# Reading a Nanobody Interface One Substitution at a Time

The target is the Mor transcription activator domain-containing protein from Ruegeria sp. ANG-R.

Target sequence: MVWKGDMADVADICGEDVALQLCERLPGIVVNVPKVVIETGYITKLDVDIAERLVAGFGGDRVYVPSQRPTFRETFAAIECLVDKGLTVPQIALRLGYTESWVRRCRKKAGAPQIPNKPDPRQLPLF

Starting nanobody, with both chains numbered sequentially from the first residue shown: EVQLVESGGGLVEAGGSLRLSCVASGLTISKYAMAWFRQVPGQEREFVSHITRRSGRAYYADSVKGRFTISRDNAKNAMYLQMNELKPDDTAVYYCAADRLSSYDYDDDEPYDFWGQGTQVTVSS

This is the structural model for those sequences.
């Protein structure tokens, strides 16, 4: 099993079945793990024995559970495909169902050049 | 204000060793997964090694497996890369990177939010 995000640590410390249940029931969620098992929050979506082990290993910590959505690399490839077709950031965001802010963040994180907001600038405008 | 500062690079002959250091300020490295990347000008950054934040499980690119060792000293807020049996192909700028505990915004298993400025490693034949 190739683990993503914090799930390698969860598998190592708490057990692979804990990591699997997190991915199954809470994909894409940042779980603030309480110091003790409580009856509120995301911890209640887990079986009791799983929750107890997660709390024992990660109480007071934050755990990122990966989503089943496209990876960052896949998302960036989709964005760049639309950039190559000449779409603006607002058009890309609308087409892909993202925010403009998220599209800009993905491109910035990947080191891509800024793109103009306007269809006609001959030089790099301020985004 | 987060800073990651790499050091320990330099010129070394093939077969030699170097130890890179990455010292963090403005963050506590024990709360982050940490990584080394390298880049040759004009090429994409290449993954080198990754260490998880809690268990310290280490991962390596196939090209460096068995020769490089990633480690962390939480008391010094530092991460290291011990590079043995260096080859000319290892010549690159080496960067350390930190992955936030919460990567919700990125939807990726290795989203690195903080990067160092790099240290040059040059391996002569």
């Amino acid at each position: 099993m190739v683990w993503k995000g914090d799930m390698a640590d969860v598998a190592d410390i708490c057990g692979e079945d804990v990591a699997l249940q997190l991915c199954e029931r809470l994909p894409g969620i940042v779980v603030n793990v309480p110091k003790v098992v409580i009856e509120t929050g995301y911890i209640t979506k887990l079986d009791v024995d799983i929750a107890e082990r997660l709390v024992a290993g990660f109480g007071g910590d934050r755990v990122y559970v990966p989503s089943q959505r496209p990876t960052f690399r896949e998302t960036f490839a989709a964005i760049e495909c639309l950039v190559d077709k000449g779409l603006t950031v607002p058009q890309i965001a609308l087409r892909l169902g993202y925010t403009e802010s998220w599209v800009r963040r993905c491109r910035k994180k990947a080191g891509a050049p800024q793109i103009p907001n306007k269809p006609d600038p001959r030089q790099l405008p301020l985004f | 204000e987060v800073q990651l500062v790499e050091s320990g690079g330099g010129l070394v002959e093939a077969g030699g060793s170097l130890r890179l250091s990455c010292v963090a300020s403005g963050l506590t490295i024990s709360k982050y997964a940490m990584a080394w990347f390298r880049q040759v000008p004009g090429q994409e950054r290449e993954f080198v090694s990754h260490i998880t934040r809690r268990s310290g499980r280490a991962y390596y690119a196939d090209s460096v497996k068995g020769r490089f060792t990633i480690s962390r000293d939480n008391a010094k807020n530092a991460m290291y890369l011990q590079m043995n049996e260096l080859k000319p192909d290892d010549t690159a700028v080496y960067y350390c990177a930190a992955d936030r505990l919460s990567s919700y915004d990125y939807d990726d298993d290795e989203p690195y939010d903080f990067w160092g400025q790099g240290t040059q490693v040059t391996v002569s034949s």

Every structure and every change in binding described here was inferred by computation, and none was measured.

## 1. D to E at position 105, D to L at position 113

Our first reference was the starting nanobody itself. This candidate carried two substitutions in CDR3, the binder's longest loop: D to E at position 105 and D to L at position 113. The old D105 only grazed the target's W102 and R105, and D113 had no lasting contact.

Together, they were predicted to leave binding about where it was, so the reference stayed. In a different modelled pose, E105 held nothing steadily, while L113 packed against the target's P121. E kept the negative charge of D, which may be part of why so little changed.

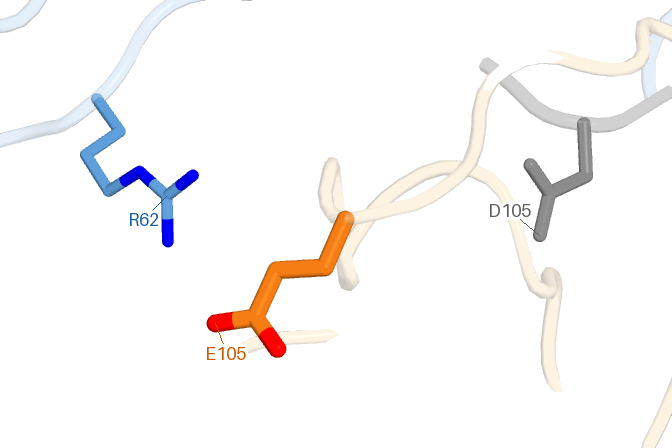
Close-up of D to E at position 105, with the old side chain in gray, the new one in orange and the target's R62 in blue. Only one of the repeated predictions is pictured each time, with dashes for its possible hydrogen bonds; only those that persist from model to model count as bonds in the text.

## 2. Y to I at position 59

The next candidate changed CDR2, with Y to I at position 59. In the reference, Y59 lightly brushed the target's A8.

Predicted binding hardly moved, and the reference was kept. The pose shifted a little, and I59 made no lasting contact. Y59 had contributed only a glancing touch here, so there was probably little to lose.

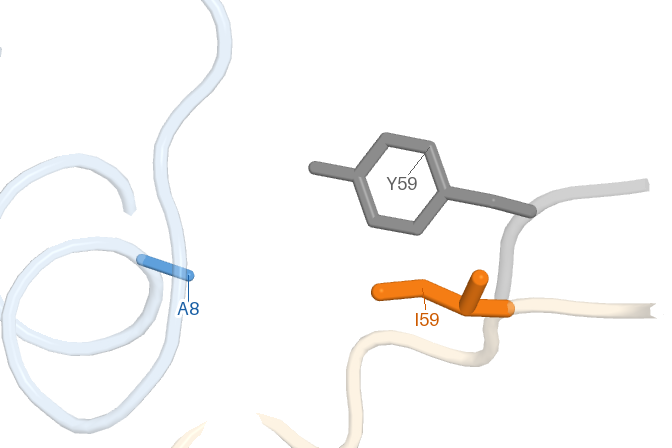
Close-up of Y to I at position 59, with the target's A8.

## 3. Y to H at position 106

Back in CDR3, this candidate had Y to H at position 106. The old tyrosine packed against the target's W102, one aromatic ring near another.

The model saw no real difference in binding, so the reference stood. H106 packed against the target's R69 instead, in a shifted pose. One packing contact had been exchanged for another, which would fit the flat result.

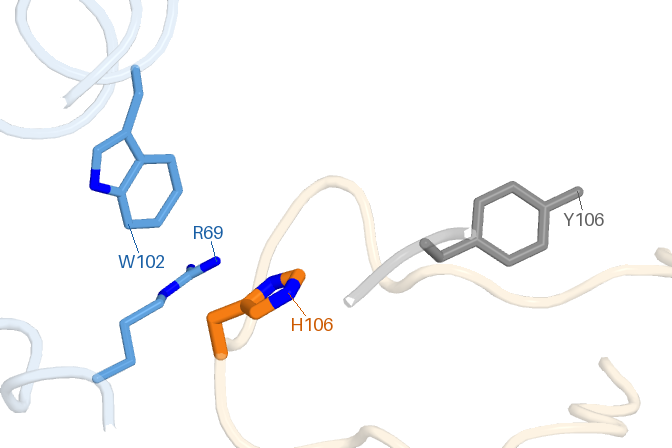
Close-up of Y to H at position 106, with the target's R69 and W102.

## 4. Y to T at position 106, D to L at position 107

Here position 106 changed again, with Y to T, alongside D to L at position 107. Y106 packed on the target's W102, as before, and D107 skimmed the target's Y64 and R69.

Once more, binding was predicted to be essentially unchanged, and the reference remained. T106 lost the contact with W102, but L107 took up packing there and its backbone hydrogen-bonded to the target's K109. The binder's D108 also formed a salt bridge with that lysine. The gains may simply have offset the loss.

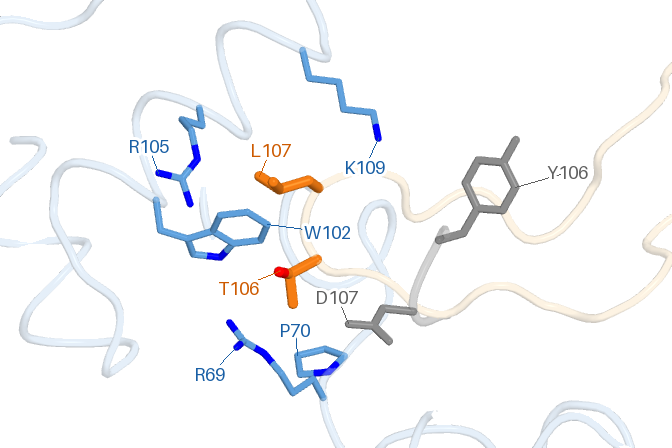
Close-up of Y to T at position 106 and D to L at position 107, with the target's W102, K109 and R69 among the residues drawn.

## 5. D to G at position 108, D to E at position 109

This candidate moved along the same acidic stretch of CDR3, with D to G at position 108 and D to E at position 109. Neither aspartate had a steady contact with the target in the reference.

The forecast was again a tie, and nothing was carried forward. The pose shifted, yet G108 and E109 were as free of the target as their predecessors. Residues that stay clear of the partner often have little direct influence, and that may be all there is to it.

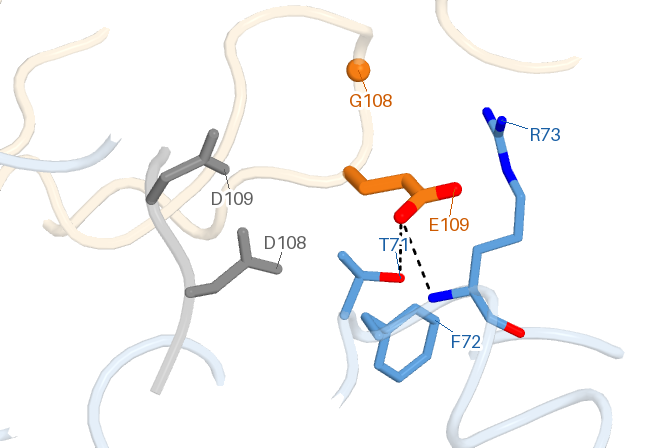
Close-up of D to G at position 108 and D to E at position 109, with the target's T71, F72 and R73.

## 6. S to G at position 102

A single substitution this time: S to G at position 102, near the start of CDR3. S102 had no steady contact with the target.

This candidate was predicted to boost binding by a large margin, and it became the new reference. The backbone of G102 now hydrogen-bonded with the backbone of the target's D6. Elsewhere in CDR3, the backbone of R100 hydrogen-bonded to the target's R62, D105 formed a salt bridge with R69, and D107 formed one with K109. Glycine has no side chain, so a likely reason is that the loop could come closer to the target.

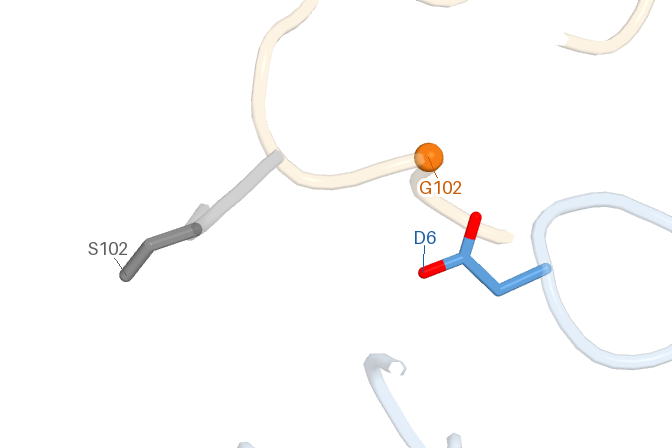
Close-up of S to G at position 102, with the target's D6.

## 7. R to Y at position 53, S to Y at position 103

From the new reference, this candidate took R to Y at position 53 in CDR2 and S to Y at position 103 in CDR3. R53 was busy: it formed salt bridges with the target's D6 and D61, its side chain hydrogen-bonded to the backbone of R62, and its own backbone hydrogen-bonded to D9. It also sat near the like charge of R62. S103 merely grazed G5 and Y64.

Predicted binding collapsed, and the reference held. The model could not settle on a reliable way for the two proteins to meet, so no new contacts can be read. Tyrosine cannot replace arginine's positive charge beside two acids, which probably hurt, but the added bulk at position 103 was not tested separately.

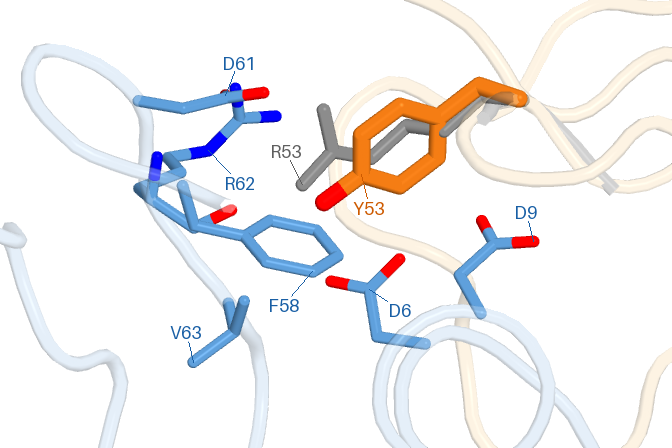
Close-up of R to Y at position 53, with the target's D6, D61, D9 and R62 among the residues drawn.

## 8. Y to N at position 104

Next came Y to N at position 104, in the middle of CDR3. Y104 packed against the target's K4 and P66.

This substitution was predicted to diminish binding, by a plain margin, and it was set aside. N104 only skimmed K4, Y64 and P66. Nearby, D107 gave up its salt bridge with the target's K109 and kept a backbone hydrogen bond there. Asparagine is smaller and more polar than tyrosine, so weaker packing is a reasonable explanation.

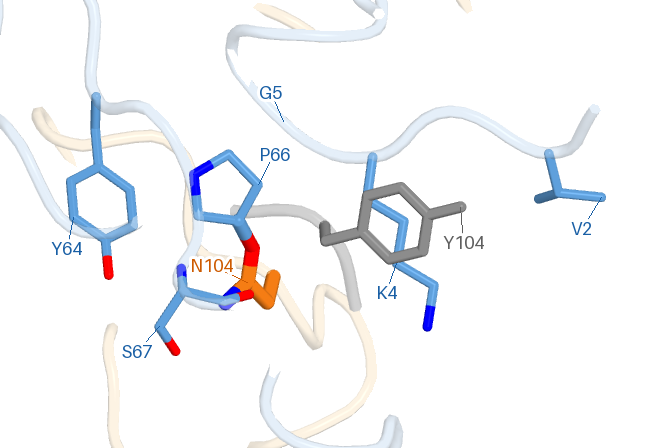
Close-up of Y to N at position 104, with the target's K4 and P66 among the residues drawn.

## 9. Y to N at position 104, Y to I at position 106

This candidate repeated Y to N at position 104 and added Y to I at position 106. In the reference, Y104 packed on the target's K4 and P66, and Y106 also packed on K4.

Together, the two were predicted to strengthen binding plainly, and the pair was carried into the new reference. N104 now packed properly on K4 and P66, I106 packed on K4, and the binder's Y59 joined them there. D108 gained a salt bridge with the target's K109, while D105 and D107 lost theirs with R69 and K109.

The previous candidate helps us here. N104 alone was unfavorable, so I106 made the difference in its company. Isoleucine is less bulky than tyrosine but still greasy, which may have let the neighboring side chains share K4.

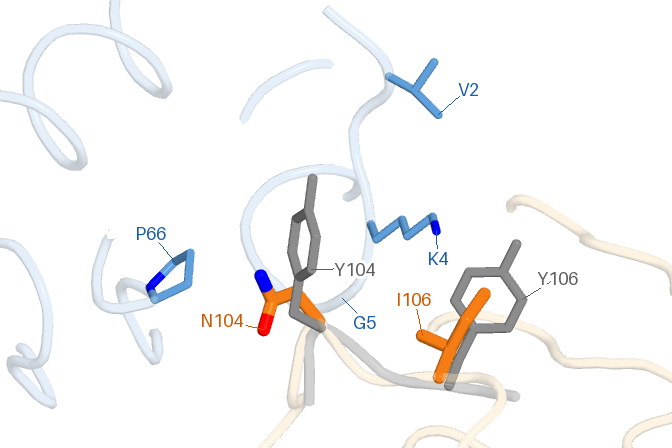
Close-up of Y to N at position 104 and Y to I at position 106, with the target's K4 and P66 among the residues drawn.

## 10. R to Y at position 100

This candidate had R to Y at position 100, at the start of CDR3. The backbone of R100 hydrogen-bonded to the target's R62.

The predicted loss of binding was large, and the reference stayed put. Oddly, Y100 kept that backbone hydrogen bond, and its side chain added another hydrogen bond and packing, all with R62. On paper that looks like a gain, so the contacts do not explain the result.

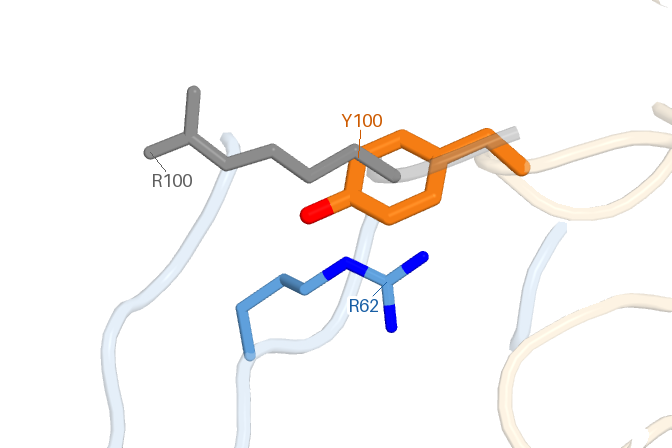
Close-up of R to Y at position 100, with the target's R62.

## 11. R to Q at position 54, G to S at position 102

Now R to Q at position 54 in CDR2, together with G to S at position 102, which restored the original serine. R54 formed a salt bridge with the target's D61, packed on D9, I13 and F58, and reached the backbone of G57 with its side chain, while its own backbone hydrogen-bonded to D9. G102 shared its backbone hydrogen bond with D6.

The pair was expected to bind far less well, and neither was kept. The modelled complex lost any dependable arrangement. Glutamine is polar but uncharged, so it could not keep the salt bridge. Serine had also fared worse than glycine at position 102 earlier, so the blame cannot be divided.

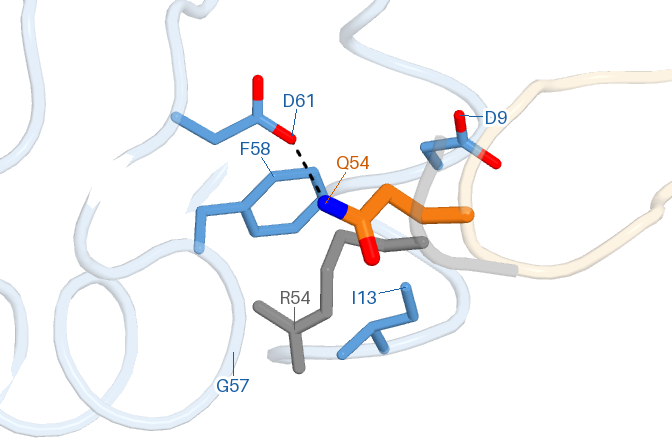
Close-up of R to Q at position 54, with the target's D61, D9, I13, G57 and F58.

## 12. G to R at position 56, D to N at position 109

This candidate paired G to R at position 56 in CDR2 with D to N at position 109 in CDR3. G56 lightly touched the target's D9, and the binder's D109 lightly touched the target's K109.

The model forecast a severe drop in binding, and the reference was unchanged. Again, no trustworthy pose emerged. An arginine is far larger than a glycine and may have crowded a tight spot, but the lost negative charge at position 109 could have mattered too.

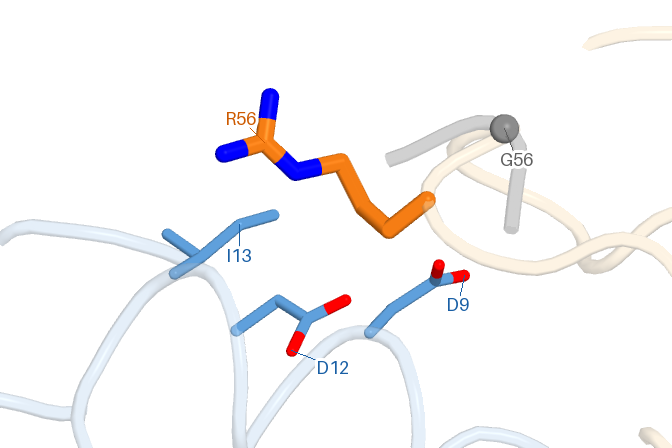
Close-up of G to R at position 56, with the target's D9, D12 and I13.

## 13. R to Y at position 54, N to R at position 104

Position 54 returned with R to Y, combined with N to R at position 104. R54 still held its salt bridge with the target's D61 and its packing on D9, I13 and F58. N104 packed on K4 and P66.

Binding was again predicted to suffer badly, so both were dropped. Y54 kept the backbone hydrogen bond to D9, packed on D9, F58 and D61, and reached the backbone of R62. R104 still packed on K4 and P66 and reached the backbone of R69. However, R53 lost its salt bridge with D61 and its backbone hydrogen bond to D9. The likely trouble was charge: a positive one was missing near D61, and another was added beside K4.

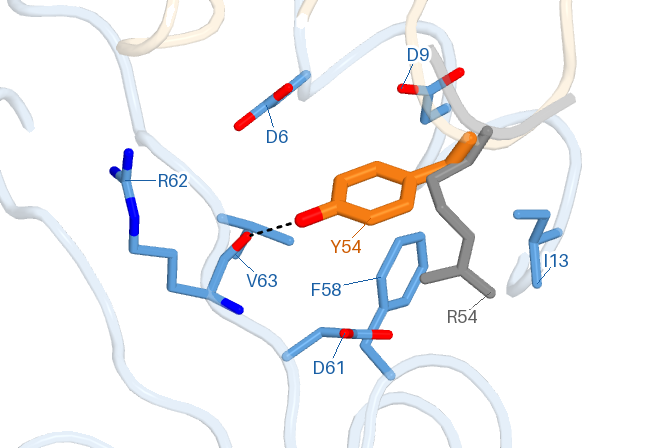
Close-up of R to Y at position 54, with the target's D61, D9, F58 and R62 among the residues drawn.

## 14. I to F at position 29, P to M at position 111

This candidate had I to F at position 29 in CDR1 and P to M at position 111, late in CDR3. Neither old residue made steady contact with the target.

The two together were predicted to improve binding plainly, and they entered the new reference. Yet F29 and M111 did not touch the target steadily either, and D108 even lost its salt bridge with K109. The contacts give no reason for the gain, and we cannot say which substitution supplied it.

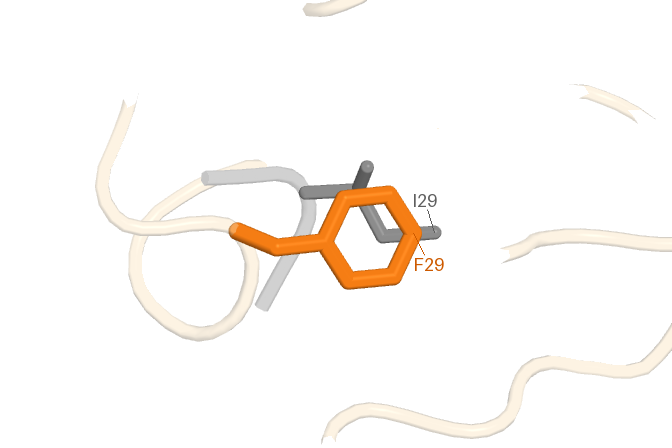
Close-up of I to F at position 29, where no target residue is close enough to be drawn.

## 15. L to Y at position 101, I to A at position 106

Here we had L to Y at position 101 and I to A at position 106, both in CDR3. L101 packed on the target's Y64, and its backbone hydrogen-bonded to R62. I106 packed on K4.

A large loss of binding was predicted, and the reference survived. Y101 only brushed D6, R62 and Y64, and A106 touched nothing steadily. R100 lost its backbone hydrogen bond to R62, and N104 no longer packed on K4. Alanine is probably too small to cover K4 as isoleucine did, though the tyrosine may share the blame.

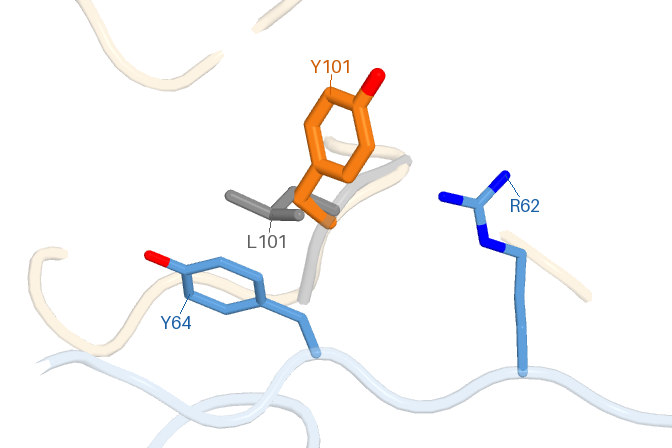
Close-up of L to Y at position 101, with the target's R62 and Y64.

## 16. L to S at position 101

Position 101 was then changed alone, L to S. The leucine's contacts were the same: packing on the target's Y64 and a backbone hydrogen bond to R62.

Predicted binding stayed level, and the reference was retained. S101 barely reached D6 and Y64, and the hydrogen bond to R62 was gone. At the same time, the binder's R53 no longer sat so near the like charge of R62, and that relief may have balanced the loss.

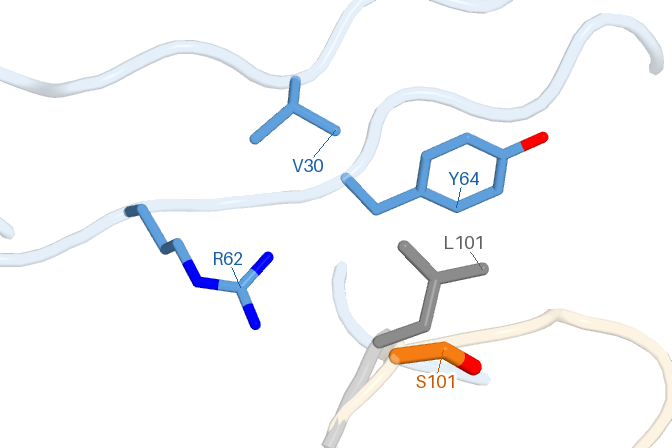
Close-up of L to S at position 101, with the target's V30, R62 and Y64.

## 17. R to G at position 100, G to D at position 102

This candidate combined R to G at position 100 with G to D at position 102. The backbone of R100 hydrogen-bonded to the target's R62, despite the like charges nearby, and G102 held its backbone hydrogen bond with D6.

The outlook was much poorer binding, and neither substitution was adopted. G100 had no steady contact. D102 kept the bond with D6 and packed on G5, but its negative charge now sat close to the target's D6 and D9. T52 and S103 picked up some packing, while L101 lost its hydrogen bond and N104 its packing on K4. Repulsion between acids is a likely contributor, with the loss of R100 as another possibility.

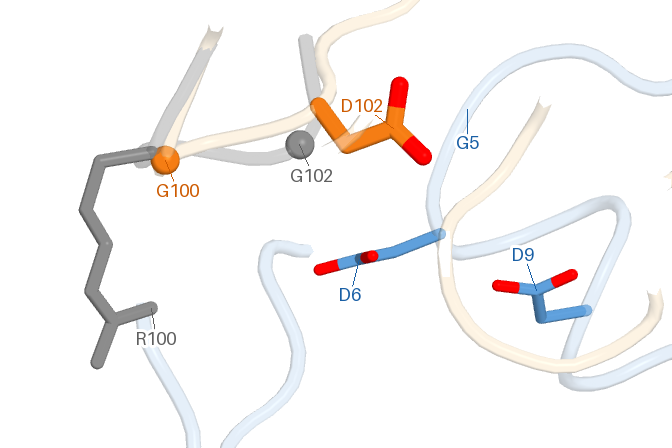
Close-up of R to G at position 100 and G to D at position 102, with the target's G5, D6 and D9.

## 18. T to L at position 52, L to F at position 101

This candidate had T to L at position 52 in CDR2 and L to F at position 101 in CDR3. The side chain of T52 hydrogen-bonded to the target's D9, and L101 packed on Y64 and hydrogen-bonded to R62 through its backbone.

Binding was predicted to fall sharply, and the reference was left as it was. L52 packed on G5, A8 and D9, while F101 only skimmed D6, R62 and Y64. R57 lost its packing on A8, and N104 its packing on K4. A greasy leucine cannot replace threonine's hydrogen bond to an acid, which probably hurt, although the phenylalanine was not tested alone.

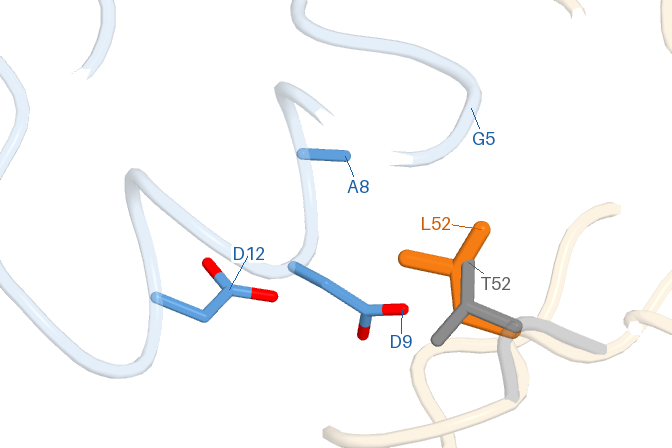
Close-up of T to L at position 52, with the target's D9, G5, A8 and D12.

## The best design and what this target wants

The best design overall was the candidate with F29 and M111, which also carried G102, N104 and I106. Its predicted binding was far stronger than the starting nanobody's.

Final sequence: EVQLVESGGGLVEAGGSLRLSCVASGLTFSKYAMAWFRQVPGQEREFVSHITRRSGRAYYADSVKGRFTISRDNAKNAMYLQMNELKPDDTAVYYCAADRLGSNDIDDDEMYDFWGQGTQVTVSS

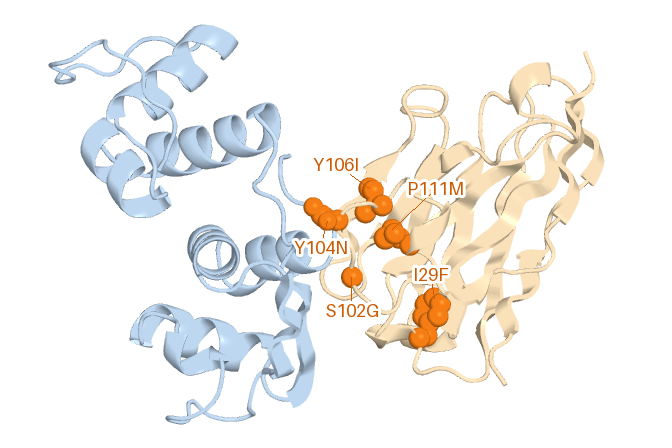
The whole final complex, with the target in pale blue, the binder in pale orange and the side chains that differ from the start as orange spheres.

So what do the predictions favor? First, positive charge in CDR2. The target offers an acidic patch of D6, D9, D12 and D61. R53 and R54 answered it with salt bridges, and each candidate that replaced one of them fell badly, though always with a second substitution. R57 paired with D12 and was never varied. T52 suited D9 as a small polar residue, and leucine there coincided with a large loss. G56 is best left small, on the evidence of one paired test.

Second, a glycine at position 102. This is the clearest lesson, because S to G was tested alone and helped greatly. Serine and aspartate there later appeared in failing pairs. Avoid side chains at this spot, and especially a negative one facing D6 and D9.

Third, a compact greasy residue at position 106, over K4. Isoleucine worked alongside N104, whereas N104 beside Y106 did not. Alanine at 106 accompanied a sharp drop. An arginine at position 104, next to K4, also looks unwise, though it was tested only in a pair.

Keep R100: tyrosine alone was very unfavorable, even though the contacts don't show why. Position 101 tolerated serine, but the candidates with tyrosine or phenylalanine there did poorly, so bulky aromatics are a risk.

Finally, the acidic stretch of CDR3 from 105 to 109 made salt bridges with R69 and K109 that came and went, even as predicted binding improved. They look helpful at most, not essential. F29 and M111 are worth keeping as a pair, for reasons the interface doesn't reveal.